Scientist: The target is the ubiquitin-like protein ATG12 from Candida tenuis.

Target sequence: MFLDSLVHDEKITIRFKAVGSTPSVNPKIFKISSSSSVSVLIKFLCNRLKSKTIYVYISNSFQPNPDENLGQLYQMFGVNNELIINYCNSIAFG

Starting minibinder: SRLKKILMELINAIYNAKSEKEREKYAKQFEEVYKEFRKKGYSSSEIKNLLKKYFFETKDLKIKYHFFRLLKLVVAQ

Co-folded model of the target and the binder:
Amino acid sequence: MFLDSLVHDEKITIRFKAVGSTPSVNPKIFKISSSSSVSVLIKFLCNRLKSKTIYVYISNSFQPNPDENLGQLYQMFGVNNELIINYCNSIAFG
Amino acid sequence: SRLKKILMELINAIYNAKSEKEREKYAKQFEEVYKEFRKKGYSSSEIKNLLKKYFFETKDLKIKYHFFRLLKLVVAQ
Repeated sequence: MFLDSLVHDEKITIRFKAVGSTPSVNPKIFKISSSSSVSVLIKFLCNRLKSKTIYVYISNSFQPNPDENLGQLYQMFGVNNELIINYCNSIAFG
Repeated sequence: SRLKKILMELINAIYNAKSEKEREKYAKQFEEVYKEFRKKGYSSSEIKNLLKKYFFETKDLKIKYHFFRLLKLVVAQ
């Protein structure tokens, strides 16, 4: 029962921001293992929004590869101790 | 340090370059100088911050890609 609190896995904070008319997701802010990939975020969003296709972006423009490591992206692009991920159900930003 | 100044100038040169040929040249020079910078054990925090700043400021995806690749290099080690 308490093993989850004893796991030494490093966590990063994700903040989701919906683009345009894309529905909001709950929670918008959550912690995830730094060893997770972008694909984990895409799967989470697809499940929550009941969509087969969700696109994610950084800086409202840059689409990371699904295999990219979230911990590394956090080191590269983290702002105010959060990795901000834009998402939408259609191709956006170019 | 002298290497840090050179790296900062190369980042500015990538951001302000007028052609993709020049950007690629400056990016390759950055990679070469960064190898020596890393060997010296200097802090990369100022380098990372400037790369991140320009990544967020530019609207050009080609330029964003250059800064993404350099950021990836800087945080990998």

All structures and binding changes here are computed predictions, with no measurement to confirm them.

Quick sanity check on Leu71Thr + Ala76Leu in the binder: gain, loss, or wash?

Colleague: A large predicted loss. Binder Leu71, on helix 4, rests against the target's Met76 and Phe77, whereas threonine finds no lasting contact and the binder shifts. Leucine at binder loop position 76 only grazes target Gln72, as alanine does. Shrinking a hydrophobic anchor is the likelier cause.

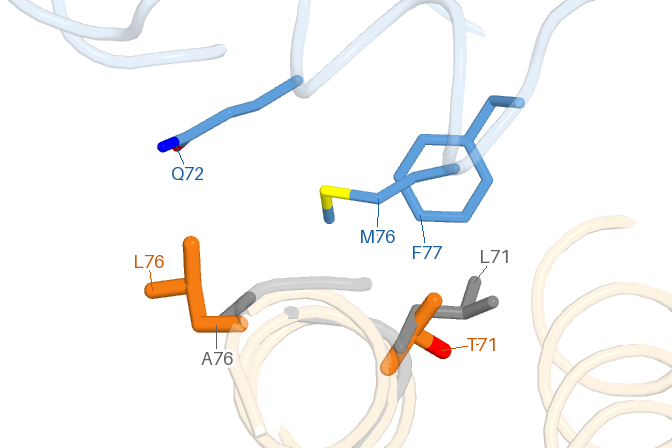
Leu71Thr + Ala76Leu near target Gln72, Met76 and Phe77, with old side chains gray, new ones orange and target residues blue. These views use one predicted model apiece and draw its polar contacts as dashes; the text goes by what most predictions agree on, which may be fewer bonds.

Scientist: Is the Phe55His + Lys72Thr variant likely to gain or lose affinity?

Colleague: It is predicted to lose affinity, and it docks differently. On helix 3, Phe55 lies against target Phe62 and Phe77; the more polar histidine trades Phe62 for Met76. On helix 4, threonine cannot keep Lys72's salt bridge to target Glu68. Either change could be responsible.

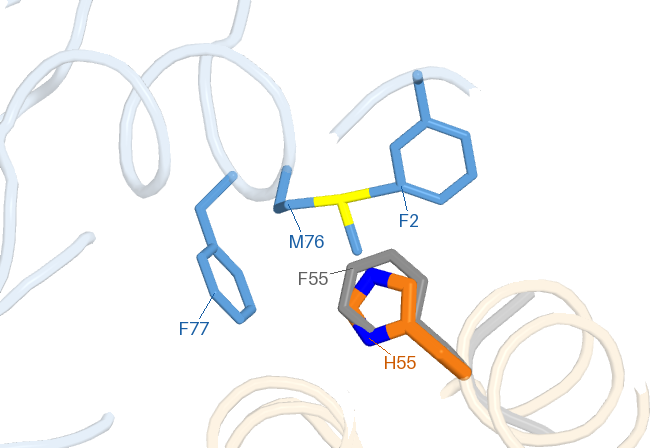
Phe55His near target Phe2, Met76 and Phe77, with the old binder overlaid on the new pose.

Scientist: Suppose Phe56Trp + Tyr65Asn were present. Would this become a poorer binder?

Colleague: Yes, far poorer in the prediction, with no reliable placement on the target. Phe56, on helix 3, contacts target Ser59, Phe77 and Val79, while Tyr65, on helix 4, just brushes target Phe62. Tryptophan may be too bulky, or asparagine may weaken its helix.

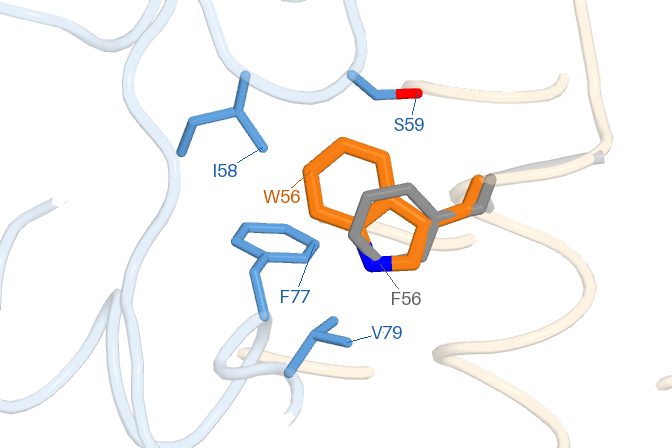
Phe56Trp overlaid on the earlier pose, beside target Ile58, Ser59, Phe77 and Val79.

Scientist: Does Phe68Leu + Lys72Arg disrupt association with the target?

Colleague: Yes, severely: no convincing complex is predicted. Binder Phe68, on helix 4, sits against the target's Phe62, Met76 and Phe77. Arginine preserves the charge that pairs with target Glu68, so I suspect the missing aromatic ring more, though the pair doesn't separate them.

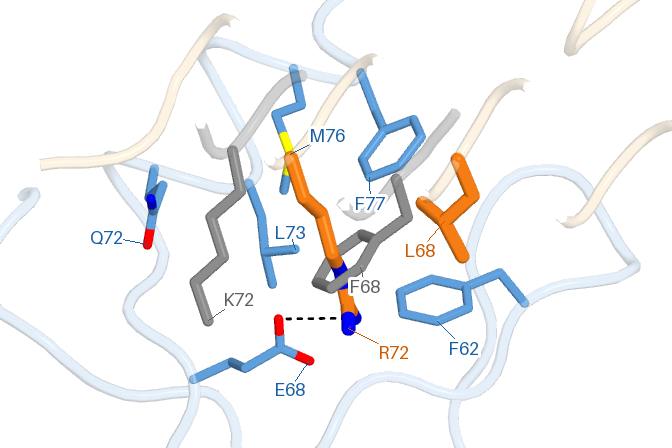
Phe68Leu + Lys72Arg with target Phe62, Glu68, Gln72, Leu73, Met76 and Phe77.

Scientist: What about Ala17Ser + Lys64Met: gain, loss, or wash?

Colleague: A predicted loss. Binder loop position 17 makes no steady contact either way. Lys64, on helix 4, hydrogen-bonds to target Ser59 and leans on target Ser61; methionine cannot donate that bond and only skims target Phe62. Neighboring contacts rearrange, suggesting that the lysine helps position this edge.

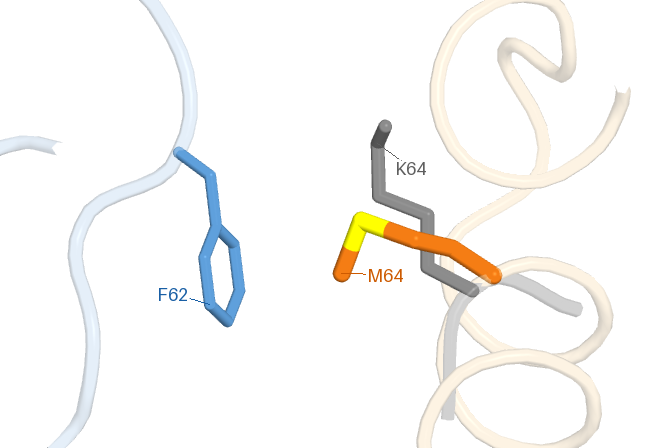
Lys64Met near target Phe62, with the old binder overlaid on the new pose.

Scientist: Assess whether Phe55Leu + Phe68Asn is likely to gain or lose affinity.

Colleague: It is expected to lose a great deal, and its docking is uncertain. Both binder rings normally meet target Phe62 and Phe77. Leucine is hydrophobic but lacks a flat face, and asparagine is small and polar, so the aromatic cluster probably comes apart.

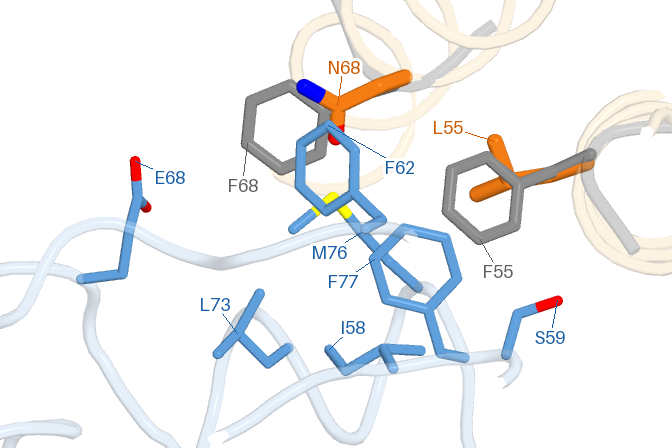
Phe55Leu + Phe68Asn overlaid on the earlier pose, around target Phe62, Met76 and Phe77.

Scientist: With Phe55Val + Val75Glu, would binding be poorer?

Colleague: Yes, much poorer by prediction, with no dependable pose. Valine has less reach than Phe55 toward the target's rings. Binder Val75, on helix 4, nestles against target Gln72, Gln75 and Met76, where a charged glutamate may be costly to bury.

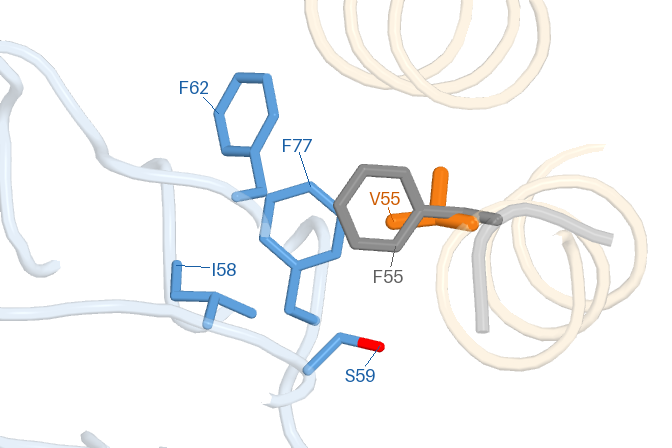
Phe55Val overlaid on the earlier pose, beside target Ile58, Ser59, Phe62 and Phe77.

Scientist: Does Val74Ile + Ala76Ser disrupt association?

Colleague: No, association is predicted to improve, and this variant becomes the incumbent. Binder Ala76 only grazes target Gln72, but serine's hydroxyl hydrogen-bonds to it. Position 74, on helix 4, has no steady target contact with either residue. The new bond is a plausible explanation, although isoleucine could help indirectly. Both substitutions carry forward.

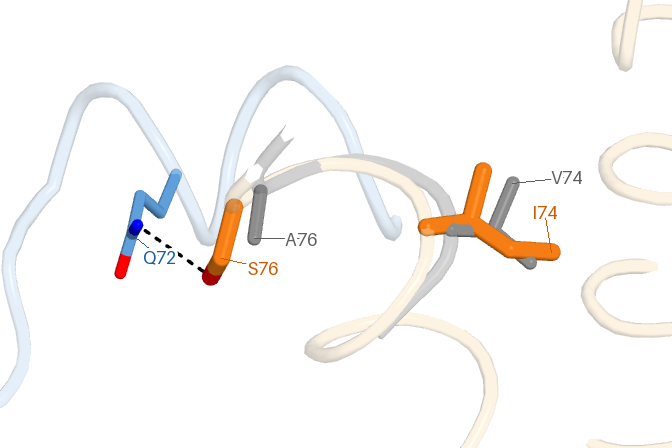
Val74Ile + Ala76Ser near target Gln72.

Scientist: Quick check on Leu61Phe + Phe68Trp: gain, loss, or wash?

Colleague: A large predicted loss against the new incumbent, without a trustworthy pose. Binder Leu61, on helix 4, touches target Ser61, and Phe68 already fits against target Phe62, Met76 and Phe77. Enlarging both may keep the helix from seating.

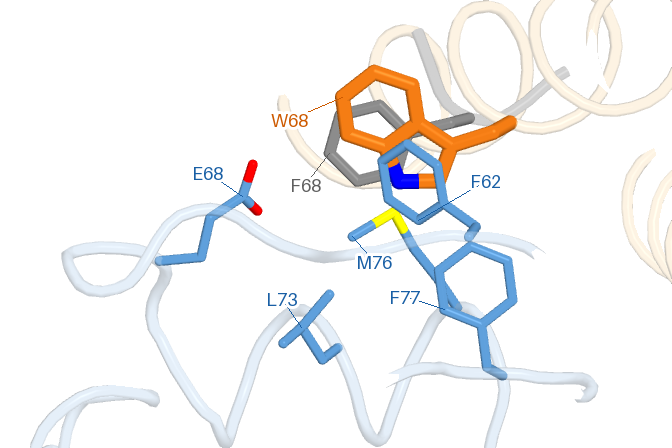
Phe68Trp with target Phe62, Glu68, Leu73, Met76 and Phe77.

Scientist: Is Phe55Val + Phe68Trp likely to gain or lose affinity?

Colleague: Likely to lose, with a different modelled pose. The incumbent's Phe55 spans target Ile58, Ser59, Phe62 and Phe77, while valine reaches only Met76. Tryptophan spreads across target Glu68, Gln72, Leu73, Met76 and Phe77. Neither touches target Phe62, so added bulk at one position apparently fails to replace a ring at the other.

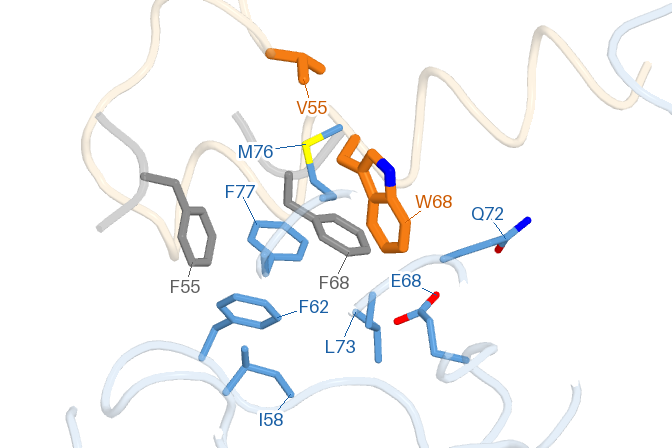
Phe55Val + Phe68Trp among target Ile58, Phe62, Glu68, Gln72, Leu73, Met76 and Phe77.

Scientist: Suppose Lys52Glu + Leu71Asn were present. A poorer binder?

Colleague: Yes, a poorer one is predicted. Lys52, on helix 3, lies along target Phe77 and hydrogen-bonds to the backbone of target Gly78. Glutamate cannot donate to a carbonyl, and asparagine lacks Leu71's hydrophobic surface for target Met76 and Phe77. The binder docks differently, with both new residues against target Phe2.

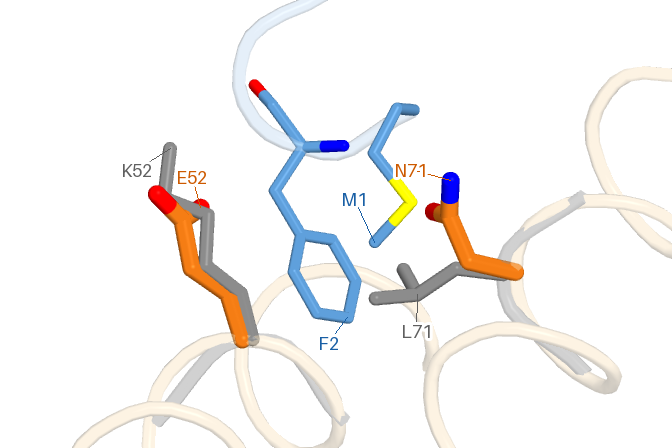
Lys52Glu + Leu71Asn near target Met1 and Phe2, with the old binder overlaid on the new pose.

Scientist: Does Leu71Thr + Lys72Leu disrupt association?

Colleague: Yes, the predicted disruption is severe, and no clear binding mode emerges. Threonine again shortens the side chain facing target Met76 and Phe77. Leucine might mimic Lys72's contact with target Met76, but cannot form its salt bridge to target Glu68.

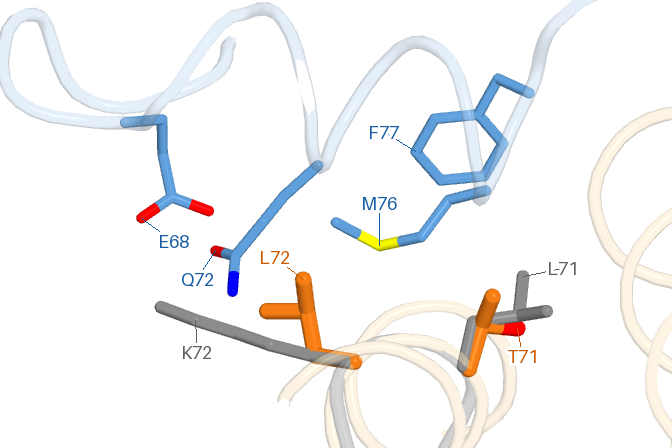
Leu71Thr + Lys72Leu overlaid on the earlier pose, beside target Glu68, Gln72, Met76 and Phe77.

Scientist: And Lys64Ser + Phe68Leu: gain, loss, or wash?

Colleague: A large computed loss. Serine loses Lys64's contacts with target Ser59, Ser61 and Phe62, and binder Lys52's bond to target Gly78 disappears too. Leucine still touches target Phe62, Met76 and Phe77, though perhaps less snugly than the ring. The visible damage points more toward position 64.

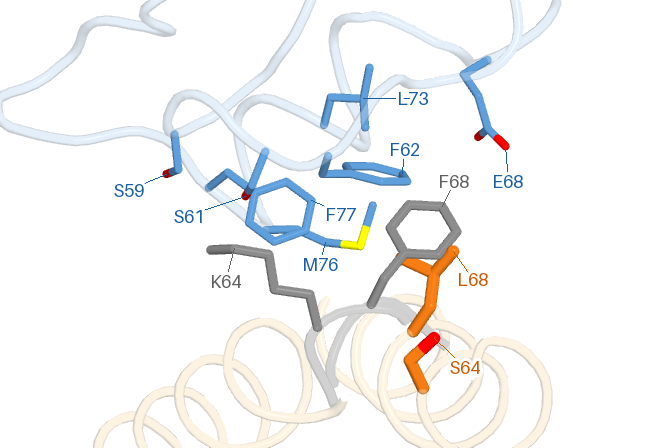
Lys64Ser + Phe68Leu with target Ser59, Ser61, Phe62, Glu68, Leu73, Met76 and Phe77.

Scientist: Assess Lys52Arg + Phe55Met. Is affinity likely to rise or fall?

Colleague: It is expected to fall. The pose changes, and methionine meets only target Met76, giving up Phe55's broad footprint. Arginine has no stable partner there, whereas Lys52 reaches target Phe77 and Gly78. Since arginine can still donate hydrogen bonds, its detachment may simply follow from losing the ring.

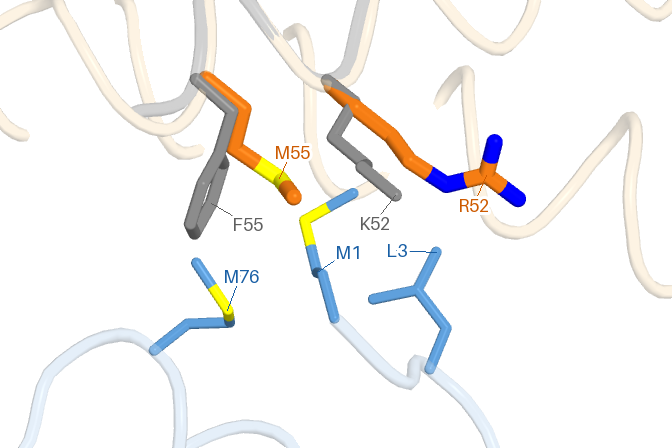
Lys52Arg + Phe55Met near target Met1, Leu3 and Met76, with the old binder overlaid on the new pose.

Scientist: Would Leu61Phe + Tyr65Lys make a poorer binder?

Colleague: Yes, a far poorer one, as modelled. Leu61's contact with target Ser61 and Tyr65's light touch on target Phe62 both vanish. So do the hydrogen bonds from binder Lys52 to target Gly78 and from binder Lys64 to target Ser59. These peripheral positions may help seat their neighbors.

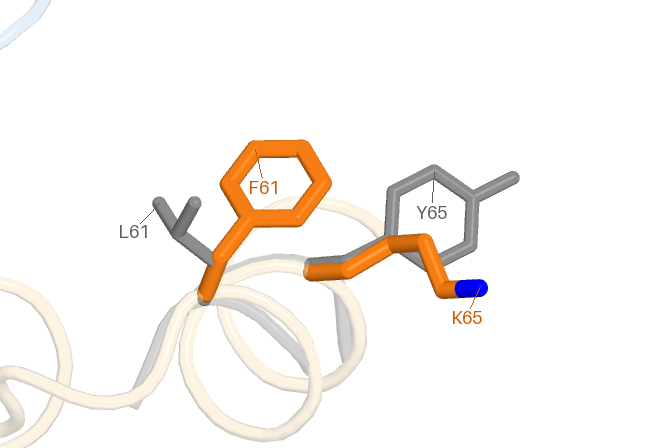
Leu61Phe + Tyr65Lys, with the old binder overlaid on the new pose.

Scientist: Does Lys52Arg + Lys59Glu disrupt association?

Colleague: No, the prediction is that it promotes association, making this the incumbent with both substitutions kept. Arginine preserves lysine's contact with target Phe77 and bond to the Gly78 backbone, and adds packing and a backbone hydrogen bond at target Met76. Its guanidinium group suits neighboring carbonyls, and this time Phe55 is present to hold the pose. Binder loop position 59 has no steady contact before or after, though its charge reversal could contribute.

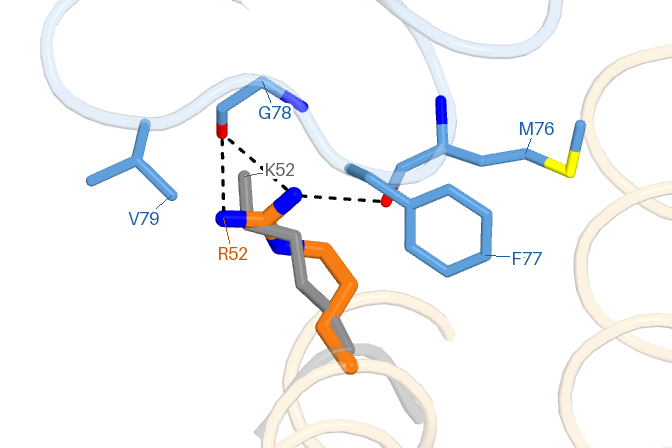
Lys52Arg with target Met76, Phe77, Gly78 and Val79.

Scientist: Sanity check on Phe55Ile + Phe68Tyr: gain, loss, or wash?

Colleague: A large predicted loss. Tyrosine retains Phe68's contacts and adds a hydrogen bond to target Glu68, but isoleucine keeps only target Phe77 from Phe55's footprint. Binder Arg52 releases target Phe77 and Gly78, and binder Lys48 loses a bond to the target's Gln75 backbone. Helix 3 seems to loosen by more than the new bond repays.

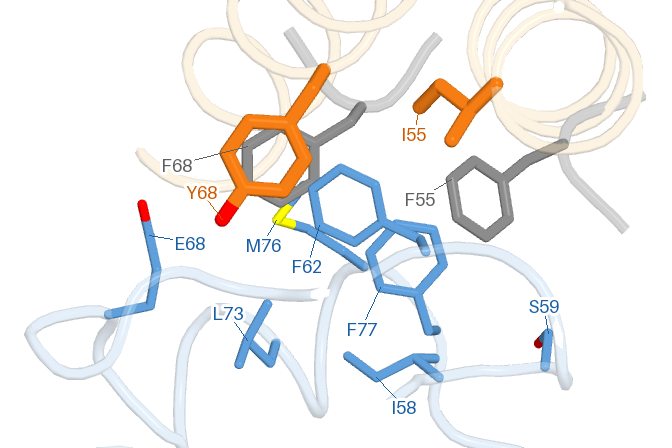
Phe55Ile + Phe68Tyr among target Ile58, Ser59, Phe62, Glu68, Leu73, Met76 and Phe77.

Scientist: Is Leu61Gln + Val75Ile likely to gain or lose affinity?

Colleague: It is predicted to lose heavily. Glutamine keeps Leu61's contact with target Ser61 and adds a bond to its backbone. Isoleucine keeps Val75's contacts with target Gln75 and Met76 and also reaches Gln72. The contacts don't explain this result.

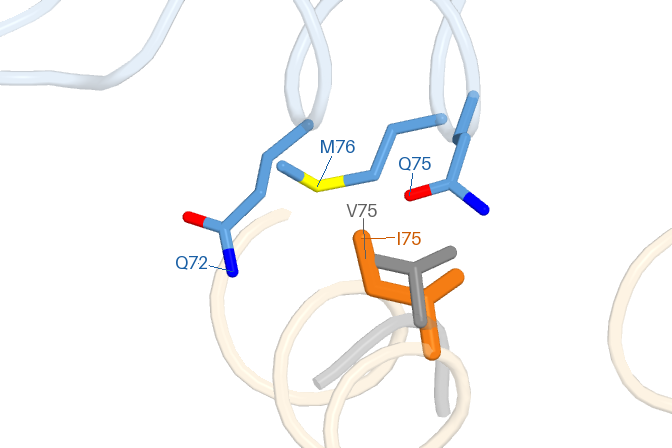
Val75Ile with target Gln72, Gln75 and Met76.

Scientist: Which design comes out best overall?

Colleague: The one carrying Lys52Arg + Lys59Glu + Val74Ile + Ala76Ser. It is predicted to bind far better than the starting design, with a confidently modelled interface.

Final sequence: SRLKKILMELINAIYNAKSEKEREKYAKQFEEVYKEFRKKGYSSSEIKNLLRKYFFETEDLKIKYHFFRLLKLIVSQ

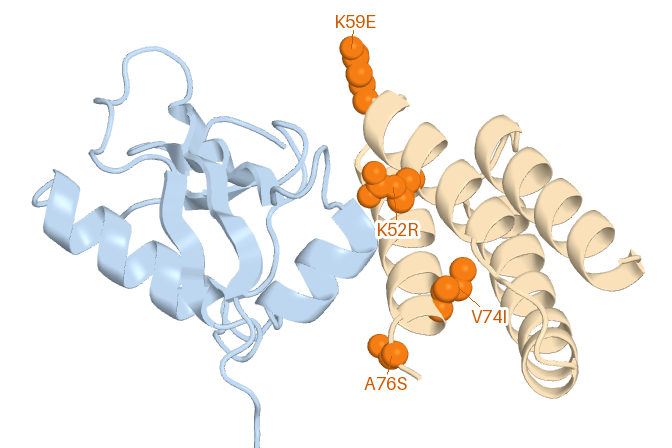
The final complex, with the target pale blue, the binder pale orange and side chains that differ from the start as orange spheres.

Scientist: So what does this target want from a binder?

Colleague: The predictions favor hydrophobic cover from helices 3 and 4 over the target's Phe62, Met76 and Phe77. Binder Phe55, Phe56, Phe68 and Leu71 supply it, with Leu61 and Val75 at the margins.

Around that core, they favor long, positively charged binder side chains: Arg52 for the target's Met76 and Gly78 backbone, Lys48 for its Gln75 backbone, Lys64 for its Ser59 and Lys72 for its Glu68. A small hydroxyl on the binder, Ser76, suits target Gln72.

They disfavor replacing Phe55 or Phe68, even with other rings, putting a small polar residue at binder position 71, and removing the charge at binder positions 52, 64 or 72. Every variant changes a pair of residues, so individual roles remain inferences. Extra bulk or a new hydrogen bond is no guarantee: the predicted gains come with the hydrophobic core left intact and polar contacts added at its edge.